User: The target is YhcF, a GntR-family DNA-binding transcriptional regulator from Bacteroidota.

Target sequence: MEFNNTHSIYLQIAEYVCDQIQLKQWLPGEKVLSVRELAVKLEVNPNTVMRSYEYLQSQQIIYTKRGLGYFVAEDAVQRVTEARKEHFLQEELPQFFRKIYLLNIELDELKDRFDTFKSNM

Starting minibinder: SFLYLFRLLAYKLEDAPADEQDEVLDLGLEFQRSGTEAGLDRLERRVREALRDNGNAEADEIARRVRAVARRALADQRAERARRRRRRRQ

In silico complex, binder last:
């Protein structure tokens, strides 16, 4: 994993975890890597991973079972997806619309291109 | 949601030093826990300060946006917790 040193490292670790959950590589109810194991995997300080897990727990993405470790919350995929969708629609989509407006790209062309993209997924 | 708030904070503060980003995120987490107007005021002020210190001409607008998003996130959190309590009593 490559970190951007100008950004919060613990939040980047949290985004990595959210990626695994959204990509269904870490499944709801599944035990996730321990703080130590993830720190070794990502080559980061365990304290930074602990801060990331505390953040994810506060957002109800993961939860702890006493003496058993951390687990993916049952609704984690929904929570991550909804937050990322809202961010995209509010923060990124207007910039995209500005670009296609200035380039005179019609929505019908975008629909056709998206339909082709979906068929290749 | 608070998850959306924190994503917005990271996005808008991406040009600020990481320690300033962390300070803002910590204030957001404190507001999530406390739910107080004072906590919201501290978050908004720190966001505005970080953006101004790093040359963002939209600092006031972004700080107001953060305040609005944080207030909505708290309201949504309270509603969700109330719904969970009602389901457990049934």
């Amino acid at each position: 994993m490559e970190f951007n040193n100008t950004h919060s490292i613990y939040l980047q670790i949290a985004e990595y975890v959210c990626d695994q959950i959204q990509l269904k590589q870490w499944l709801p109810g599944e035990k996730v890597l321990s703080v130590r194991e993830l720190a070794v995997k990502l080559e980061v300080n365990p304290n930074t991973v602990m801060r990331s897990y505390e953040y994810l727990q506060s957002q109800q993405i993961i939860y702890t079972k006493r003496g058993l470790g951390y687990f993916v919350a049952e609704d984690a995929v929904q929570r991550v997806t909804e937050a990322r969708k809202e961010h995209f629609l509010q923060e990124e989509l207007p910039q995209f619309f500005r670009k296609i407006y200035l380039l005179n790209i019609e929505l019908d062309e975008l629909k056709d291109r998206f339909d082709t993209f979906k068929s290749n997924m | 949601s608070f998850l959306y708030l924190f994503r917005l904070l990271a996005y808008k503060l991406e040009d600020a030093p990481a320690d300033e980003q962390d300070e803002v995120l910590d204030l957001g987490l404190e507001f999530q826990r406390s739910g107080t107007e004072a906590g919201l005021d501290r978050l908004e002020r720190r966001v505005r300060e970080a953006l101004r210190d790093n040359g963002n001409a939209e600092a006031d607008e972004i700080a107001r946006r953060v305040r609005a998003v944080a207030r909505r996130a708290l309201a949504d959190q309270r509603a969700e917790r109330a719904r969970r309590r009602r389901r457990r009593r049934q």

Reply: All structures and binding effects here are computed predictions, not measurements.

User: Does L3H/Y11Q help or hurt the starting binder?

Reply: It hurts predicted binding badly. Binder Leu3 originally nestles against target Gln59, Ile61, Val80 and Ala83, while binder Tyr11 meets target His87, Glu91 and Gln95. The mutant cannot be placed reliably. Histidine may suit that largely nonpolar patch poorly, but neither edit is isolated.

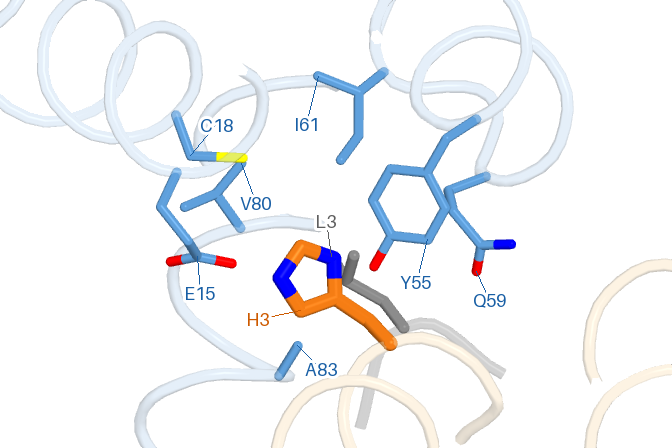
L3H near target Gln59, Ile61, Val80 and Ala83, with the old side chain gray, the new one orange and target residues blue. Throughout, dashed lines are the polar contacts of just the one model drawn; a bond that most other predictions lack is treated as absent in the text.

User: Claim: the L25M/R45A mutant and the parent sequence bind about equally. True or false?

Reply: False; it is predicted to bind better and becomes the parent sequence. In the binder's second helix, Leu25 touches target Tyr10 and Leu11, whereas Met25 touches Leu11 and Tyr55. Flexible methionine may fit better there, although R45A, away from the interface, could contribute.

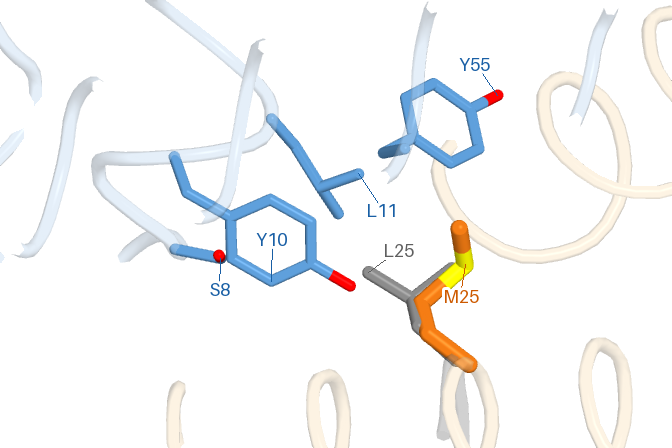
L25M beside target Tyr10, Leu11 and Tyr55.

User: True or false: with F6I/L8Q, the binder no longer binds as well as the parent sequence.

Reply: True; modelled binding is far weaker, with no dependable arrangement. In the parent's first helix, Phe6 rests against target Tyr55 and Gln59, and Leu8 against target Glu91. Losing the aromatic ring is a plausible cause.

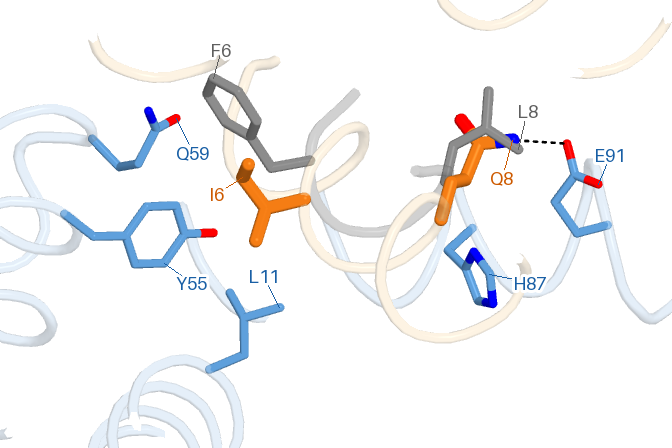
F6I/L8Q with target Tyr55, Gln59 and Glu91.

User: Is complex formation favoured or disfavoured by L5A/M25F/V69A?

Reply: Disfavoured in the prediction. Binder Phe25 keeps methionine's target partners, Leu11 and Tyr55, while binder positions 5 and 69 have no lasting contact before or after. The contacts leave this decline unexplained.

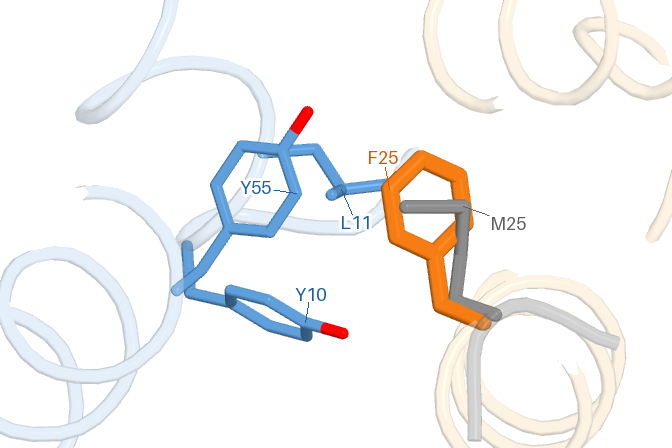
M25F beside target Tyr10, Leu11 and Tyr55.

User: Does Q21Y/L29E/R65Y help or hurt?

Reply: It hurts greatly, and no trustworthy complex is predicted. Binder Gln21 and Leu29 only graze the target, but Arg65, in the binder's fourth helix, forms a salt bridge with target Glu91. Removing that charge pair may matter, though the three effects cannot be separated.

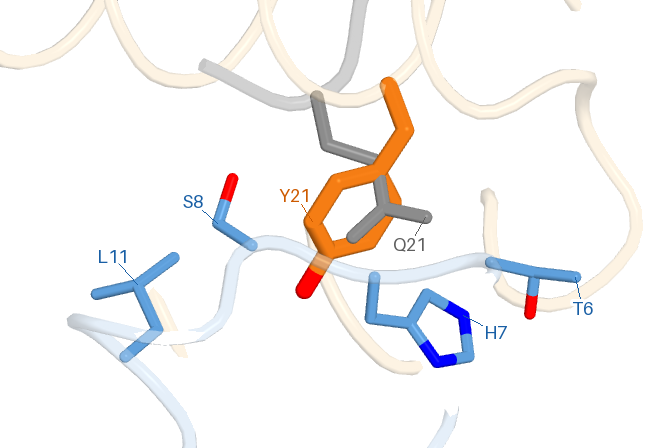
Q21Y near target Thr6, His7 and Ser8.

User: Claim: F2Y/Y4F/R84K leaves binding about the same. True or false?

Reply: False; computed binding is worse. Binder Phe4 keeps much of tyrosine's packing but lacks the hydroxyl that hydrogen-bonds to target Glu91. Binder Lys84 loses arginine's links to target Gln60 and Asp75. Either loss could count, while binder position 2 merely brushes target Gln59 in both forms.

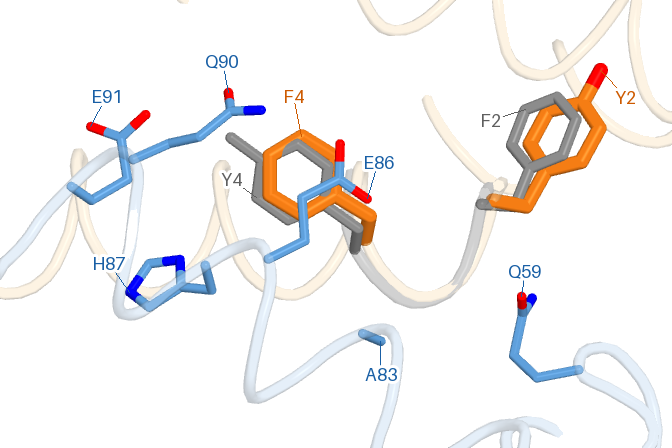
F2Y/Y4F with target Gln59, His87 and Glu91.

User: True or false: F6K/K12H weakens binding relative to the parent sequence.

Reply: True; predicted binding falls sharply, and the mutant's placement is uncertain. A charge replaces the ring lying against target Tyr55, and mostly neutral histidine replaces the lysine paired with target Glu91. Both could be costly.

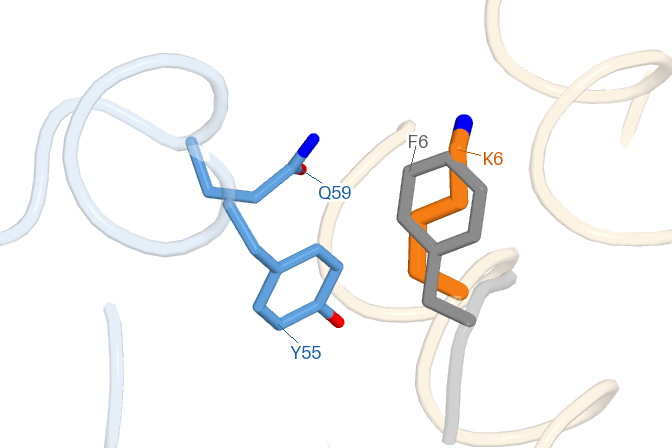
F6K beside target Tyr55 and Gln59.

User: Is complex formation favoured or disfavoured by R7L/R88L?

Reply: Favoured, by prediction, and this becomes the parent sequence. Binder Arg7 forms a salt bridge with target Glu15 but sits near the target's positive Arg84. Leucine gives up that bridge and lies against target Ala83, Arg84 and His87, probably exchanging repulsion for nonpolar packing. Binder position 88 stays off the interface, though its effect is not tested separately.

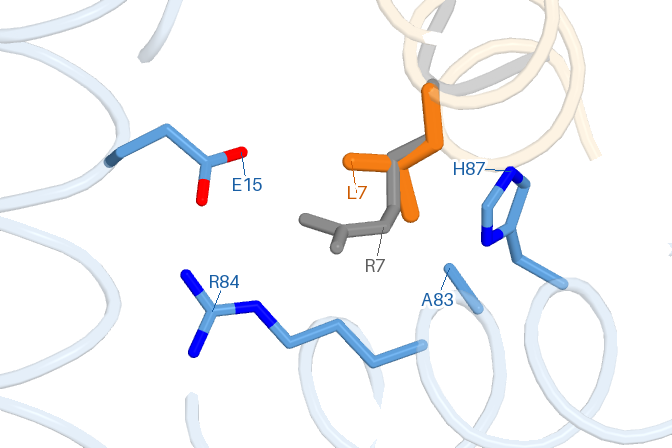
R7L among target Glu15, Ala83, Arg84 and His87.

User: Does F6I/L29S help or hurt?

Reply: It hurts severely in the model, leaving no credible docking. Binder Leu29 only skims the target, whereas binder Phe6 presses on target Tyr55 and Gln59. Another setback on replacing Phe6 suggests its flat ring matters, although other edits always accompany the replacement.

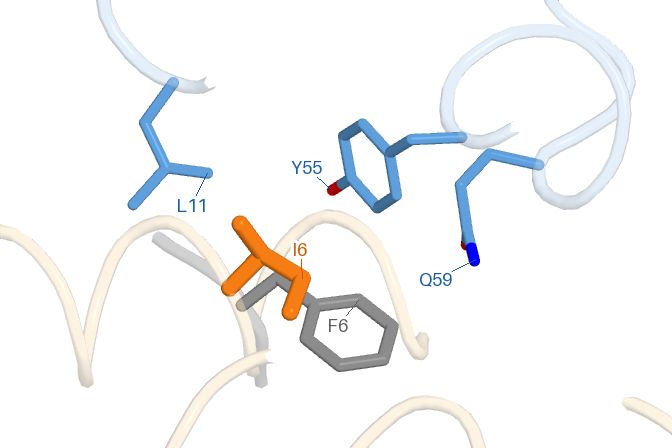
F6I near target Leu11, Tyr55 and Gln59.

User: Claim: the L7N/A18E mutant and the parent sequence bind about equally. True or false?

Reply: False; it is expected to bind worse. Polar binder Asn7 hardly reaches target Ala83, Arg84 and His87, where leucine sits snugly. Binder Glu18 keeps alanine's contact with target His7 and adds Ser8, but binder Asp22 loses packing against target Tyr10 and Arg51. Reduced packing at either site may be responsible.

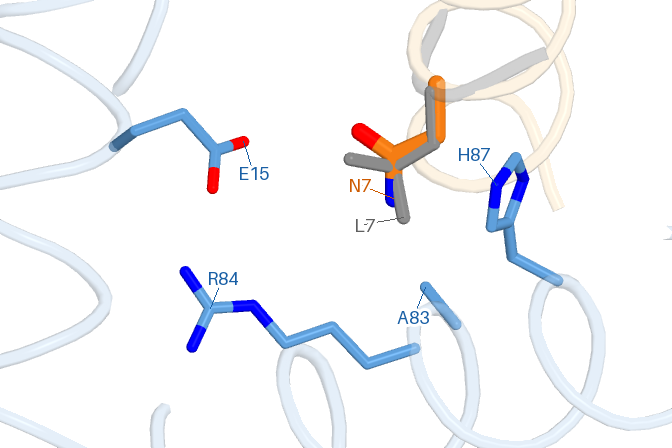
L7N among target Glu15, Ala83, Arg84 and His87.

User: True or false: with K12Y/A18S, the binder no longer binds as well.

Reply: True, it is predicted to bind less well. Binder Tyr12 still touches and hydrogen-bonds to target Glu91, but lysine's salt bridge is gone. Binder Ser18 also loosens alanine's contact with target His7. A neutral hydrogen bond may be an incomplete substitute for the charge pair.

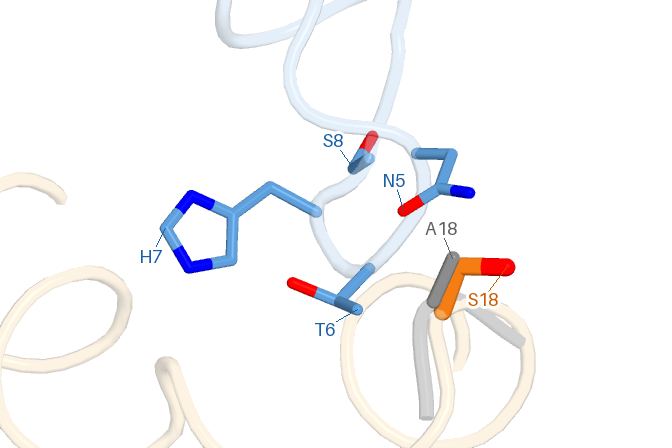
A18S near target Thr6, His7 and Ser8.

User: Is complex formation favoured or disfavoured by L3Q/K12H/M25L?

Reply: Strongly disfavoured in the model. Binder Gln3 keeps the backbone hydrogen bond to target Gln59 and touches Ile61, but loses leucine's packing against target Gln59 and Val80. Binder His12 gives up the salt bridge to target Glu91, and binder Leu25 shifts from target Tyr55 back to Tyr10. These changes may add up.

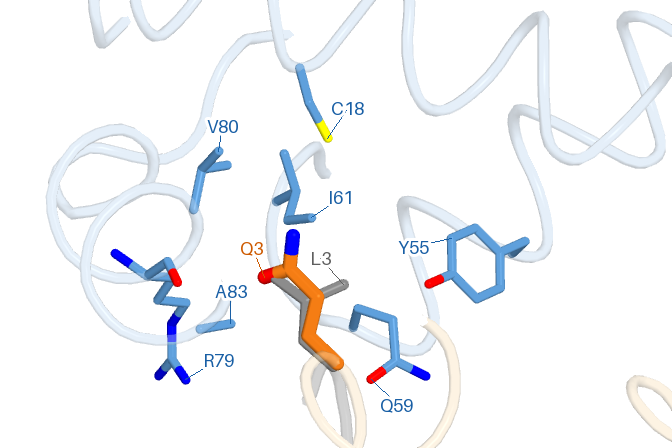
L3Q with target Gln59, Ile61, Val80 and Ala83.

User: Does P17N/Q32S help or hurt?

Reply: It hurts predicted binding a great deal. Binder Gln32 hydrogen-bonds to target Gln59 and the backbone of Ser58; serine seems too short to do either. Binder loop position 17 scarcely meets target Thr6 either way, but removing proline could also loosen that loop.

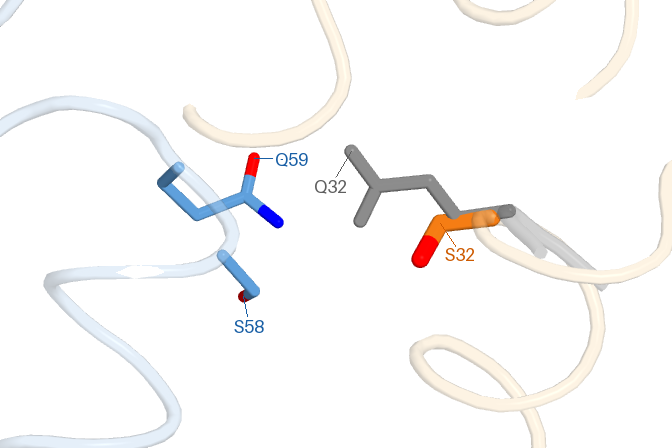
Q32S beside target Ser58 and Gln59.

User: Claim: the L3S/L7Y mutant binds about as well as the parent sequence. True or false?

Reply: False; computed binding is far worse, with no convincing bound structure. The two binder leucines together cover target Gln59, Val80, Ala83, Arg84 and His87. Serine may be too small and polar for its share, and tyrosine too bulky.

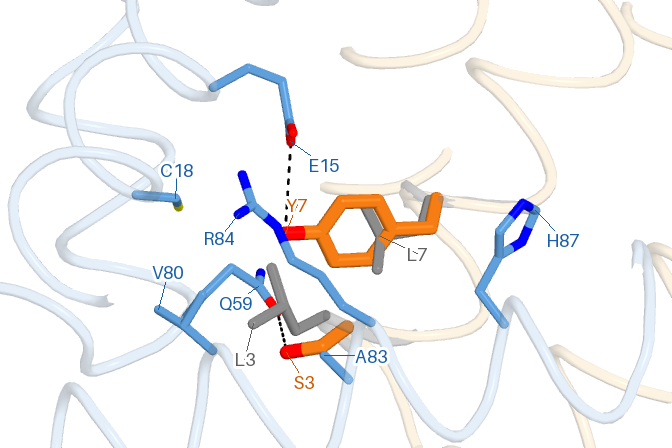
L3S/L7Y with target Gln59, Val80, Ala83, Arg84 and His87.

User: True or false: with L5F/L8M/Y11S, binding falls below that of the parent sequence.

Reply: False; predicted binding improves, and all three edits carry forward. Binder Ser11 hydrogen-bonds to target His87, replacing tyrosine's packing against His87 and Glu91. Binder Met8 touches target Glu91 as leucine does, binder position 5 stays off the interface, and binder Leu3 regains contact with target Ile61. A smaller residue at 11 may let the helix settle, but no single edit can be credited.

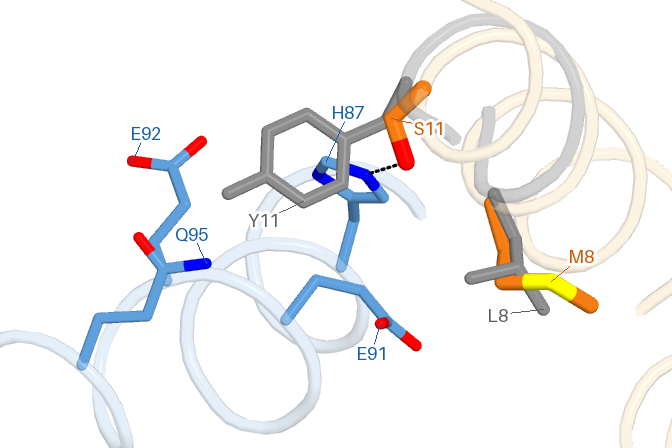
L8M/Y11S near target His87, Glu91 and Gln95.

User: Is complex formation favoured or disfavoured by L7E/D26S?

Reply: Heavily disfavoured, with no reliable complex predicted. Glutamate puts a charge in binder Leu7's packing site, where target Glu15 might repel it. Serine also removes the charge behind binder Asp26's salt bridge with target Arg51.

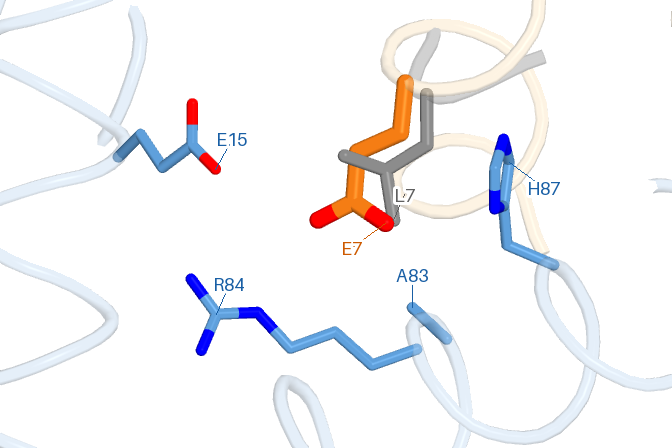
L7E among target Glu15, Ala83, Arg84 and His87.

User: Which design comes out best overall?

Reply: The one carrying L5F/R7L/L8M/Y11S/L25M/R45A/R88L. It has a confidently modelled interface and is predicted to bind far better than the starting binder.

Its sequence: SFLYFFLMLASKLEDAPADEQDEVMDLGLEFQRSGTEAGLDRLEARVREALRDNGNAEADEIARRVRAVARRALADQRAERARRRRRLRQ

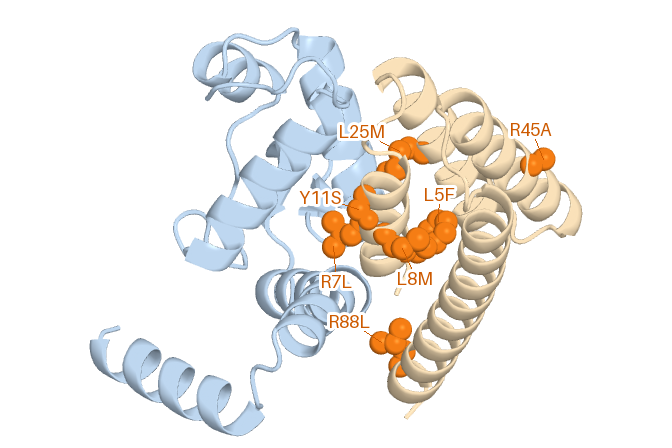
The whole final complex, with the target pale blue, the binder pale orange and side chains that differ from the start as orange spheres.

User: What does this target want from a binder?

Reply: Because edits come in groups, individual preferences are inferences. On the binder's first helix, the predictions favour leucines at 3 and 7 against the target patch around Val80, Ala83 and His87, and an aromatic Phe6 against target Tyr55. They favour surrounding target Glu91 with binder Tyr4's hydroxyl and the positive charges of binder Lys12 and Arg65. Binder position 11 can be a small hydrogen-bonding partner for target His87.

On the second helix, they favour flexible, nonpolar Met25 against target Leu11 and Tyr55, acidic residues at 22 and 26 facing target Arg51, and a glutamine at 32 long enough to reach target Ser58 and Gln59.

They argue against polar or charged replacements at binder positions 3 and 7, losing the ring at 6, shortening 32, and removing the charges that pair with target Glu91 and Arg51.